# Side-chain choices in a minibinder against a NifU family FeS assembly protein

Target sequence: MGELDELYQQIILDAARERHGEGSLAAPEGESYQVNTLCGDKVNMQVALSEDGERLEHLAWQGDGCSISQASISIMNDLLAGQSVDRLSKLYEIFREMMDGRGKELPEEQADELEDAAAFVGVAKFPMRIKCALLGWMALREATDEAIAQRAKG

Starting binder sequence: GPTVEEYQKMNKKELKKELDKILFSLGITLEDYKKMTYKQVRAKLRKKKGSEKEVLFYYLLMRRIYRRLQ

Backbone model:
């Protein structure tokens, strides 16, 4: 294993252990419970939007599963807490492209935007682990869509 | 230099020394580094490192160390 691969693994292990943003919101505006029964991963993602509805002001999650899913949720939470809904869409597309690339390196700019989530490039080589890496992102997108829809109802 | 495992075990004082060694080899100060874009940092690394994997490794390592010193 090369030094770069070791660093990526350490980033993943640290994130899984540190569980950034783990907790709950008292009054979430959007919430999504996702389960991957093949690997036993689960997450409940909670979102509260900013006053103007444009930013992910508060994110929280509870989850259990493999280190890949938990690290991905943890890193995603760090990347996106306080960021715009547009930023979520942009980073999700980059992360999804990386997972679809089956281990192919991202362009430098895209890798830089993903920050620690770029450590998952090696995970994309293993099709069965791609779902683990995407679970939290799907949950956040669904929870965010719910929060936006709730705001539209008034 | 230290292995990834060794970096993980370092305290803030040791990490600061390691970051300073890397910065010195690149000819930049910590103040310079704080103001540099990722493109500028990678350009400096390319002048000193033999491969793109090595450039990427040191770029990510520096960023990770810097975050731990905060």
């Amino acid at each position: 294993m090369g030094e770069l691969d070791e660093l990526y693994q350490q980033i993943i292990l640290d994130a899984a252990r540190e569980r950034h943003g783990e907790g709950s919101l008292a009054a979430p505006e959007g919430e999504s419970y996702q389960v991957n029964t093949l690997c036993g991963d689960k997450v409940n993602m909670q979102v509260a939007l900013s006053e103007d509805g444009e930013r992910l002001e508060h994110l929280a999650w509870q989850g259990d599963g493999c280190s890949i899913s938990q690290a991905s949720i943890s890193i995603m939470n760090d990347l996106l807490a306080g960021q715009s809904v547009d930023r979520l869409s942009k980073l999700y597309e980059i992360f999804r492209e990386m997972m679809d690339g089956r281990g192919k390196e991202l362009p430098e700019e895209q890798a830089d935007e993903l920050e620690d989530a770029a450590a998952f490039v090696g995970v994309a080589k293993f099709p069965m682990r791609i779902k683990c890496a995407l679970l939290g992102w799907m949950a956040l997108r669904e929870a965010t869509d719910e929060a936006i829809a709730q705001r539209a109802k008034g | 230099g230290p292995t990834v495992e060794e970096y993980q075990k370092m305290n803030k004082k040791e990490l600061k020394k390691e970051l300073d060694k890397i910065l010195f080899s690149l000819g930049i100060t910590l103040e310079d580094y704080k103001k540099m874009t990722y493109k500028q940092v990678r350009a400096k690394l390319r002048k000193k490192k033999g491969s793109e994997k090595e450039v990427l490794f040191y770029y990510l390592l520096m960023r990770r160390i810097y975050r731990r010193l905060q």

The target is a NifU family SUF system FeS assembly protein from Actinomycetes, and the binder is a helical minibinder of 70 residues. One part of the site is helical, with target L4, L7, Y8 and I11 among the polar E3, E6, Q10 and D14. The other is an acidic stretch that includes target E108, D112 and D116 in helices and E115 in a loop. The binder meets the site with helices 1, 4 and 5.

All structures and binding outcomes here are computed rather than measured. Each variant is built on and compared with the current lead, initially the starting binder.

## R46->L

Could R46->L, in binder helix 4, boost binding to the target?

Result: No, it is predicted to weaken binding. Arginine forms a salt bridge with target E108, whereas leucine finds no steady contact. The lost charge pair is a plausible cause, although other contacts shift too: binder Q8 loses its hydrogen bond to target D14, and binder R42 gains a bridge to target D112.

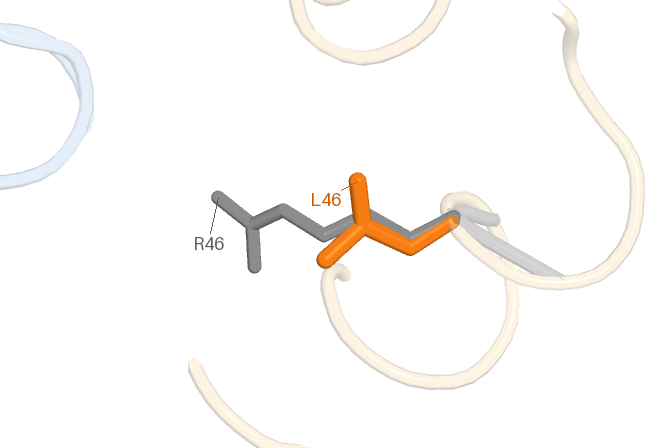
R46->L with the old binder laid onto the new pose, the old side chain gray and the new one orange; target residues, blue elsewhere, are too distant to be drawn. Here and below, any dashes link polar atoms that lie close in one sampled model; a bond that most other predictions lack is treated as absent in the text.

## R63->Y

Suppose R63->Y is introduced into binder helix 5. What happens to binding?

Result: It is expected to weaken greatly. Arginine bridges to target D112 and D116, rests against E115 and hydrogen-bonds to its backbone. The tyrosine variant cannot be placed reliably, so its contacts are unknown, but a neutral ring presumably suits this acidic cluster poorly.

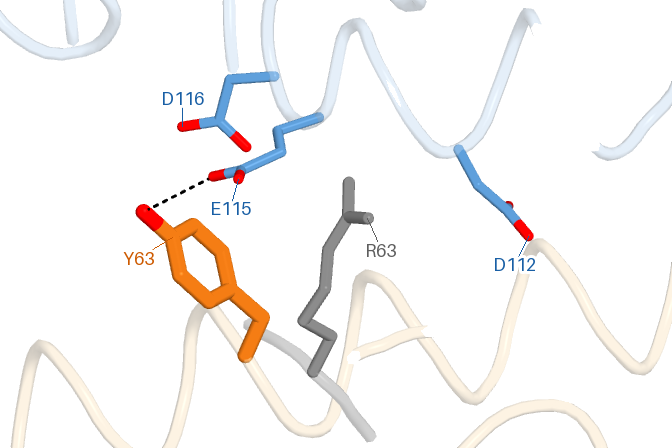
R63->Y with target D112, E115 and D116.

## Y38->P

What is the binding outcome of Y38->P, in binder helix 4?

Result: A predicted improvement. Tyrosine lies against target E108, E109 and D112, while the compact proline touches only D112. That aspartate gains a salt bridge to binder R42 and loses its bonds to binder Y59 and R63. Proline may steady the local backbone, but the contacts alone do not explain the gain. This variant becomes the current lead.

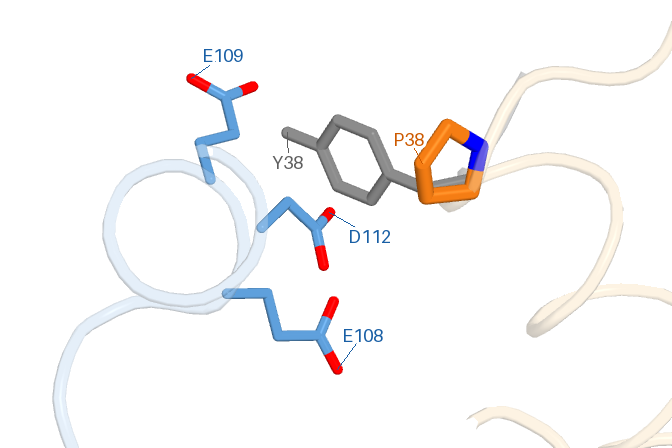
Y38->P with target E108, E109 and D112.

## V4->R

In which direction does V4->R, in binder helix 1, shift affinity?

Result: Downward; predicted affinity drops sharply. Valine nestles against target E6, L7 and Q10. Arginine hydrogen-bonds to target Q9 and Q10 and still touches Q10, but leaves E6 and L7. Polar bonds from a long, flexible side chain seem a poor trade for compact nonpolar packing.

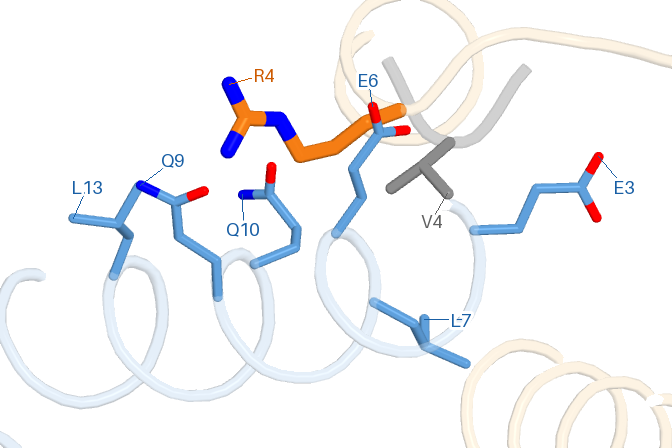
V4->R with target E6, L7, Q9 and Q10.

## R67->K

Could R67->K, in binder helix 5, weaken the interaction?

Result: Unlikely; it is predicted to stay similar. Arginine pairs with target E115 and D116, and lysine with D116 alone. Retaining a positive charge beside D116 appears to be enough. The current lead keeps R67.

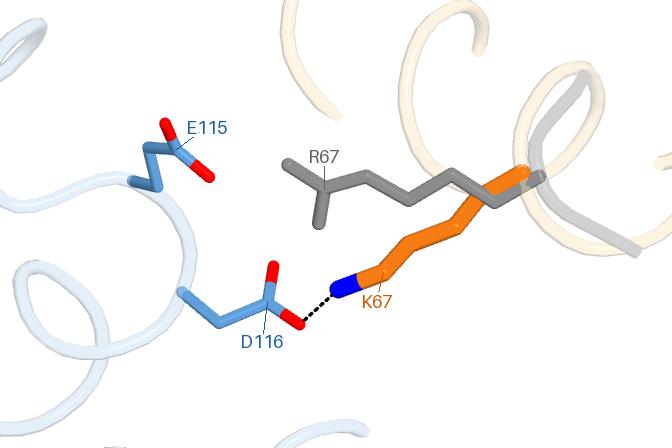
R67->K with target E115 and D116.

## R64->E

Could R64->E, in binder helix 5, strengthen binding?

Result: No, it is predicted to weaken binding severely. Arginine lies along target L7 and I11 and forms a salt bridge with D14. Glutamate gives up these contacts and brings a negative charge close to target D14 and D116, probably turning attraction into repulsion.

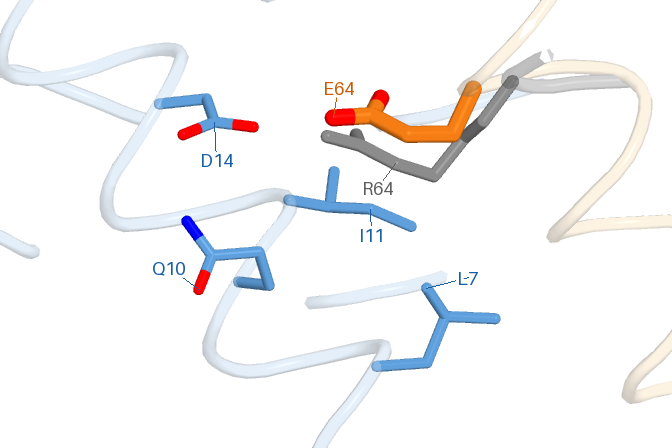
R64->E with target L7, Q10, I11 and D14.

## R42->K

Suppose R42->K is made in binder helix 4. How does binding respond?

Result: It is expected to improve. Lysine, like arginine, rests against target E108 and bridges to E108 and D112. Elsewhere, binder E52 no longer sits close to target E108, so relief of repulsion may account for the gain. The edit joins Y38->P in the current lead.

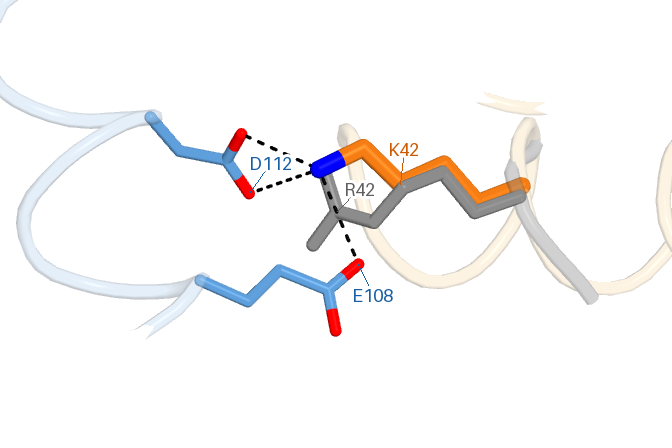
R42->K with target E108 and D112.

## K42->Y

What does K42->Y, at the same binder position, do to binding?

Result: A large predicted reduction. Lysine pairs with target E108 and D112, and tyrosine has no positive charge to offer them. That is a reasonable explanation, but the modelled complex is too uncertain to show where the ring goes.

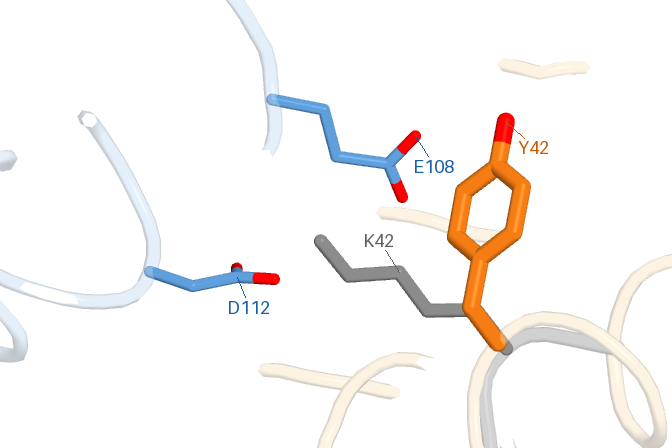
K42->Y with target E108 and D112, the variant laid onto the earlier design's pose.

## F57->N

Which way does F57->N, in binder helix 5, move affinity?

Result: Downward; a steep drop is predicted. Phenylalanine covers target E3 and L7, while the smaller, polar asparagine reaches only L7. Packing also lapses between binder V4 and target E6, and between binder R64 and target I11. A new bridge from binder R67 to target D78 apparently cannot replace the lost nonpolar contact.

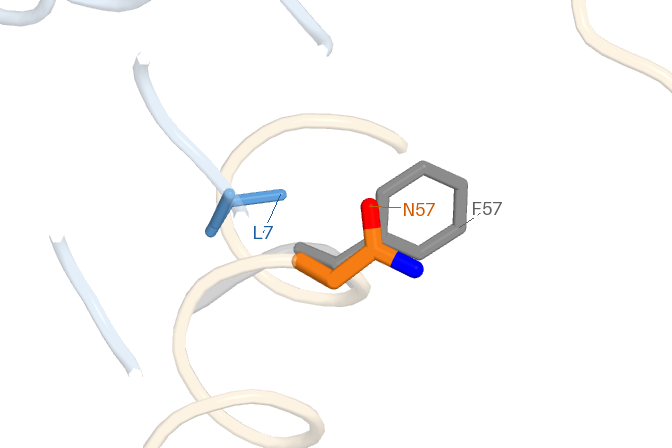
F57->N with target L7, the old binder laid onto the new pose.

## R46->H

Could R46->H, in binder helix 4, loosen the interaction?

Result: Yes, the interaction is expected to weaken. The salt bridge to target E108 disappears, and histidine makes no lasting contact in its place. Histidine is shorter than arginine and mostly neutral, so this result and the leucine one together suggest a need for reach and positive charge.

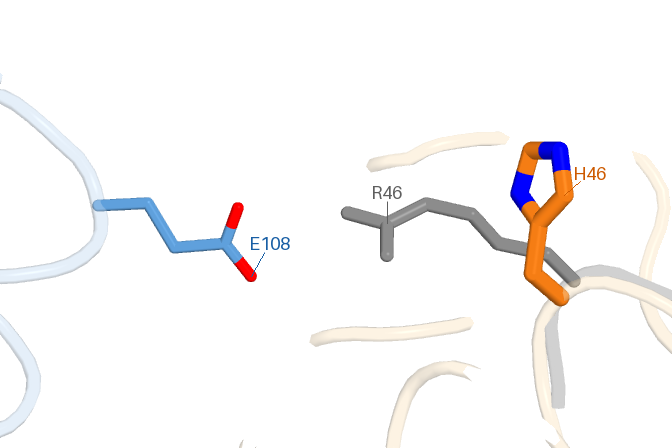
R46->H with target E108.

## V4->K

Could V4->K, in binder helix 1, boost affinity?

Result: No, predicted affinity falls by a wide margin. Valine touches target E6 in the current lead, whereas lysine leans on Q10. Among other shifts, binder R64 loses its packing against target I11. As with arginine, a long, charged side chain seems ill suited to the space valine fills, even on an acidic target.

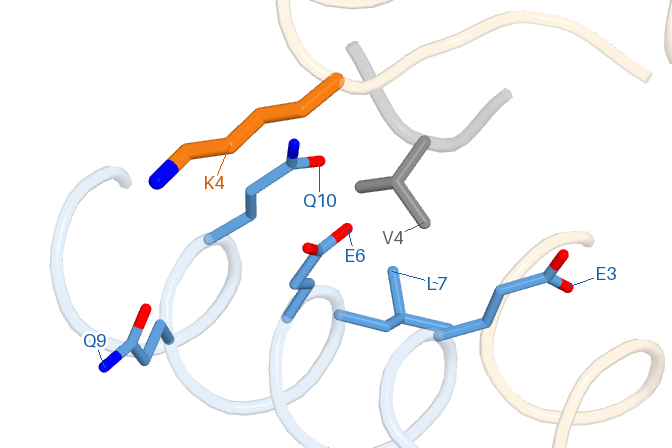
V4->K with target E6, L7 and Q10.

## L56->Y

Suppose binder helix 5 carries L56->Y. What happens to binding?

Result: It is predicted to weaken. Both leucine and tyrosine sit against target L4, so the contacts do not explain the difference. The bulkier, more polar ring may simply fit less comfortably there.

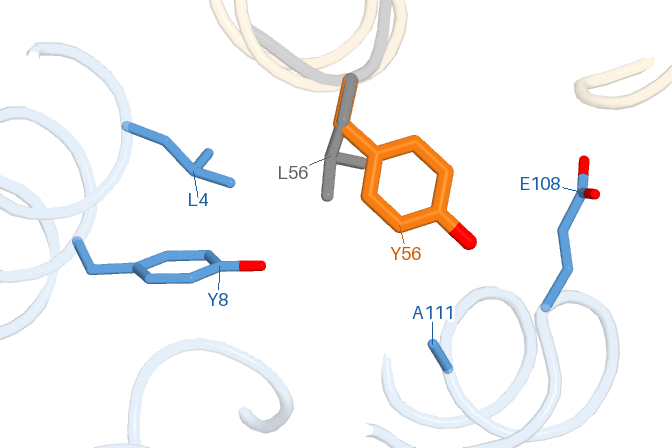
L56->Y with target L4, Y8, E108 and A111.

## R64->Y

What is the binding outcome of R64->Y, in binder helix 5?

Result: No meaningful shift is predicted. Arginine touches target I11 and bridges to D14, while tyrosine lies against target L7 and Q10. Target E115 also changes partner from binder R67 to R63. The new packing may offset the lost bridge to D14. The current lead keeps R64.

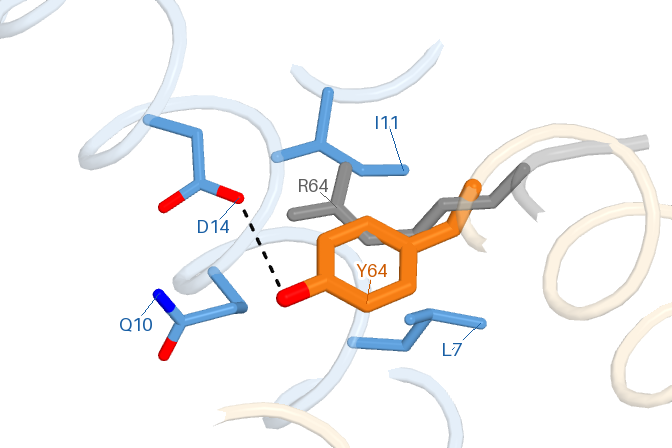
R64->Y with target L7, Q10, I11 and D14.

## R63->Y on the Y38->P + R42->K background

In which direction does R63->Y shift affinity now that the binder carries P38 and K42?

Result: Downward; computed affinity falls sharply again. Here arginine rests against target E115 and bridges to D116. Tyrosine offers only a hydrogen bond to E115, which loses its bridge to binder R67. A neutral hydrogen bond seems an inadequate substitute for charge pairing.

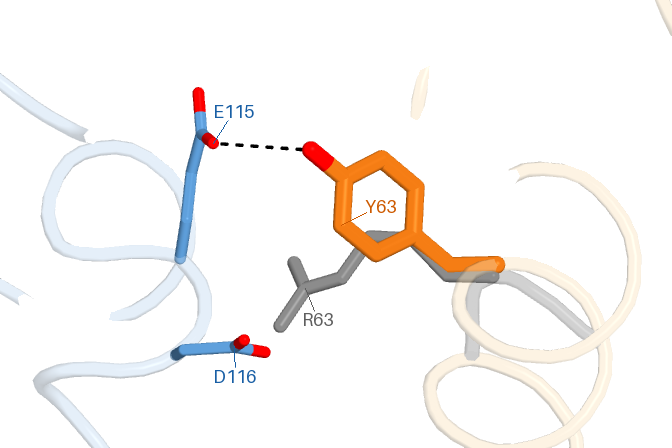
R63->Y with target E115 and D116.

## R63->A

Could R63->A, in binder helix 5, weaken the interaction?

Result: Yes, it is expected to. Alanine keeps none of arginine's contacts with target E115 and D116, and binder R67 again lets go of E115. Binder R64 picks up a bridge to target D116, which may be why the predicted loss is smaller than with tyrosine.

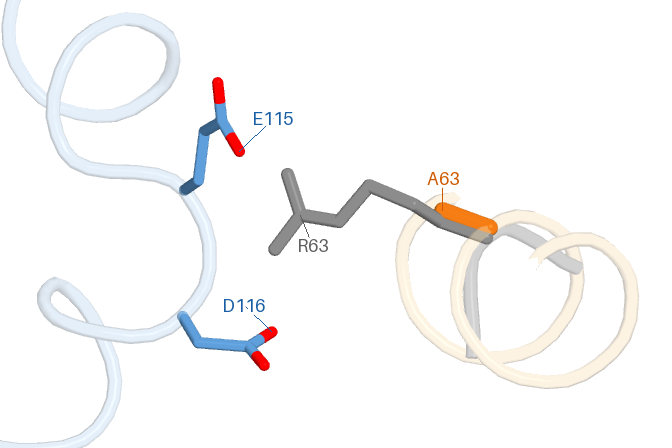
R63->A with target E115 and D116.

## R63->W

Could R63->W, at the same binder position, improve binding?

Result: No, predicted binding declines. Despite its size, tryptophan makes no stable contact where arginine engages target E115 and D116. As with alanine, binder R64 takes up D116 and binder R67 loses E115. Small and large neutral residues all fall short, pointing to charge as the missing feature.

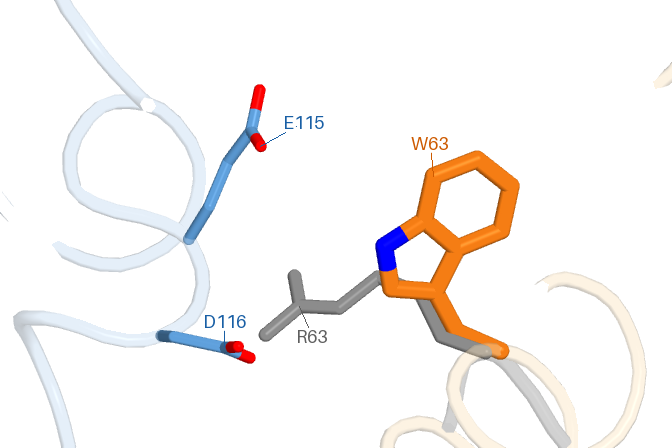
R63->W with target E115 and D116.

## R64->H

Suppose R64->H is introduced into binder helix 5. How does binding change?

Result: It is expected to weaken. Histidine touches target L7, Q10, I11 and D14, but arginine's salt bridge to D14 becomes a hydrogen bond. Since tyrosine loses that bridge at no predicted cost, charge cannot be the whole story. The smaller ring may compensate less well, though the contacts leave this unresolved.

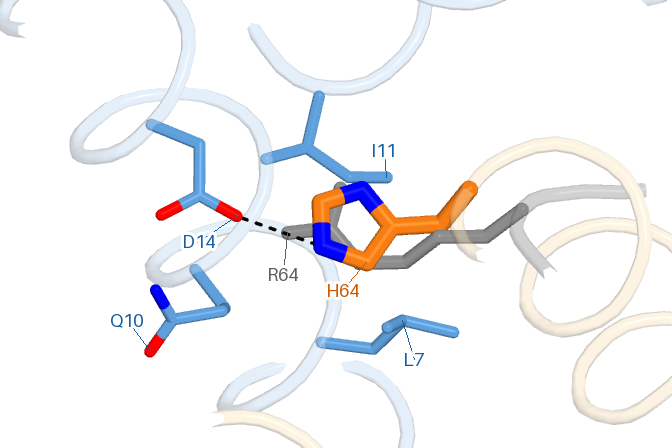
R64->H with target L7, Q10, I11 and D14.

## L60->F

What does L60->F, in binder helix 5, do to binding?

Result: A large predicted improvement. Leucine touches only target Y8, while phenylalanine spans Y8 and I11, and binder F57 now reaches target L4 as well. Binder R64 and K42 stop packing against target I11 and E108, respectively, and target E115 switches from binder R67 to R63. Fuller coverage of the hydrophobic patch probably drives the gain. The edit joins Y38->P + R42->K in the current lead.

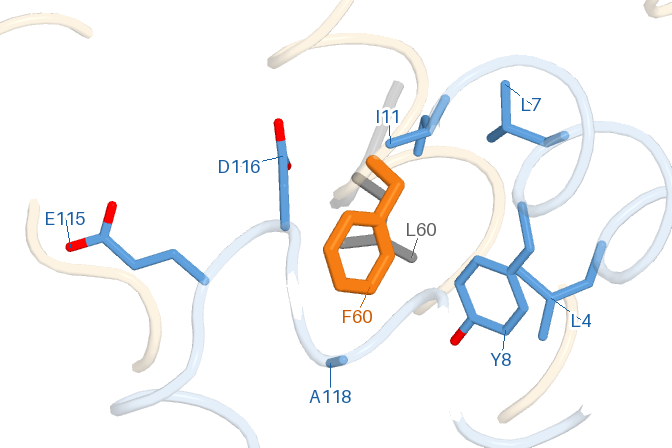
L60->F with target L4, L7, Y8 and I11.

## F57->R

Which way does F57->R, in binder helix 5, shift affinity?

Result: Downward; modelled affinity drops a long way. Phenylalanine covers target E3, L4 and L7. Arginine stays against E3 and forms a salt bridge with it, but abandons the leucines, and binder E54 comes near the like-charged E3. Although binder F60 gains contact with target L7, the result suggests, as asparagine does, that binder position 57 needs a broad hydrophobic surface.

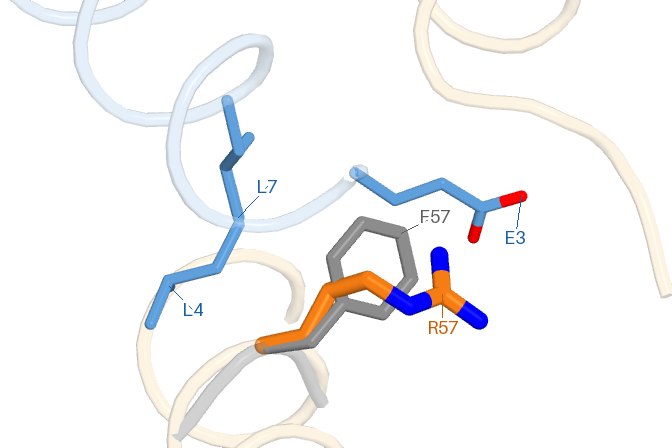
F57->R with target E3, L4 and L7.

## Y38->P + R42->K + L60->F

The best design overall carries Y38->P + R42->K + L60->F. It is predicted to bind far better than the starting binder, and its interface is modelled with confidence.

Final binder sequence: GPTVEEYQKMNKKELKKELDKILFSLGITLEDYKKMTPKQVKAKLRKKKGSEKEVLFYYFLMRRIYRRLQ

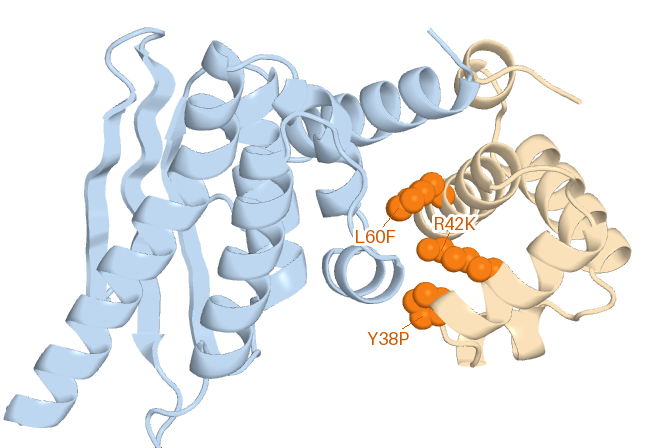
The whole final complex, with the target pale blue, the binder pale orange and the side chains that differ from the start as orange spheres.

Against the target's L4, L7, Y8 and I11, the predictions favor a hydrophobic binder face. Phenylalanines at binder positions 57 and 60 form its center, supported by L56, L61 and a compact V4. Polar replacements at 57, long positive side chains at 4 and tyrosine at 56 are disfavored, even where they add a hydrogen bond or salt bridge.

Against the acidic stretch, the predictions favor well-placed positive charges: binder K42 facing target E108 and D112, binder R46 facing target E108, and binder R63 facing target E115 and D116. Every neutral replacement tried at these positions lowers predicted binding. Nearby, proline is preferred to tyrosine at binder position 38, and either arginine or lysine serves at 67, opposite target D116.

Binder position 64, at the edge of the hydrophobic patch, does about equally well with arginine or tyrosine and less well with histidine. The predictions weigh most heavily against a negative charge there, close to target D14 and D116.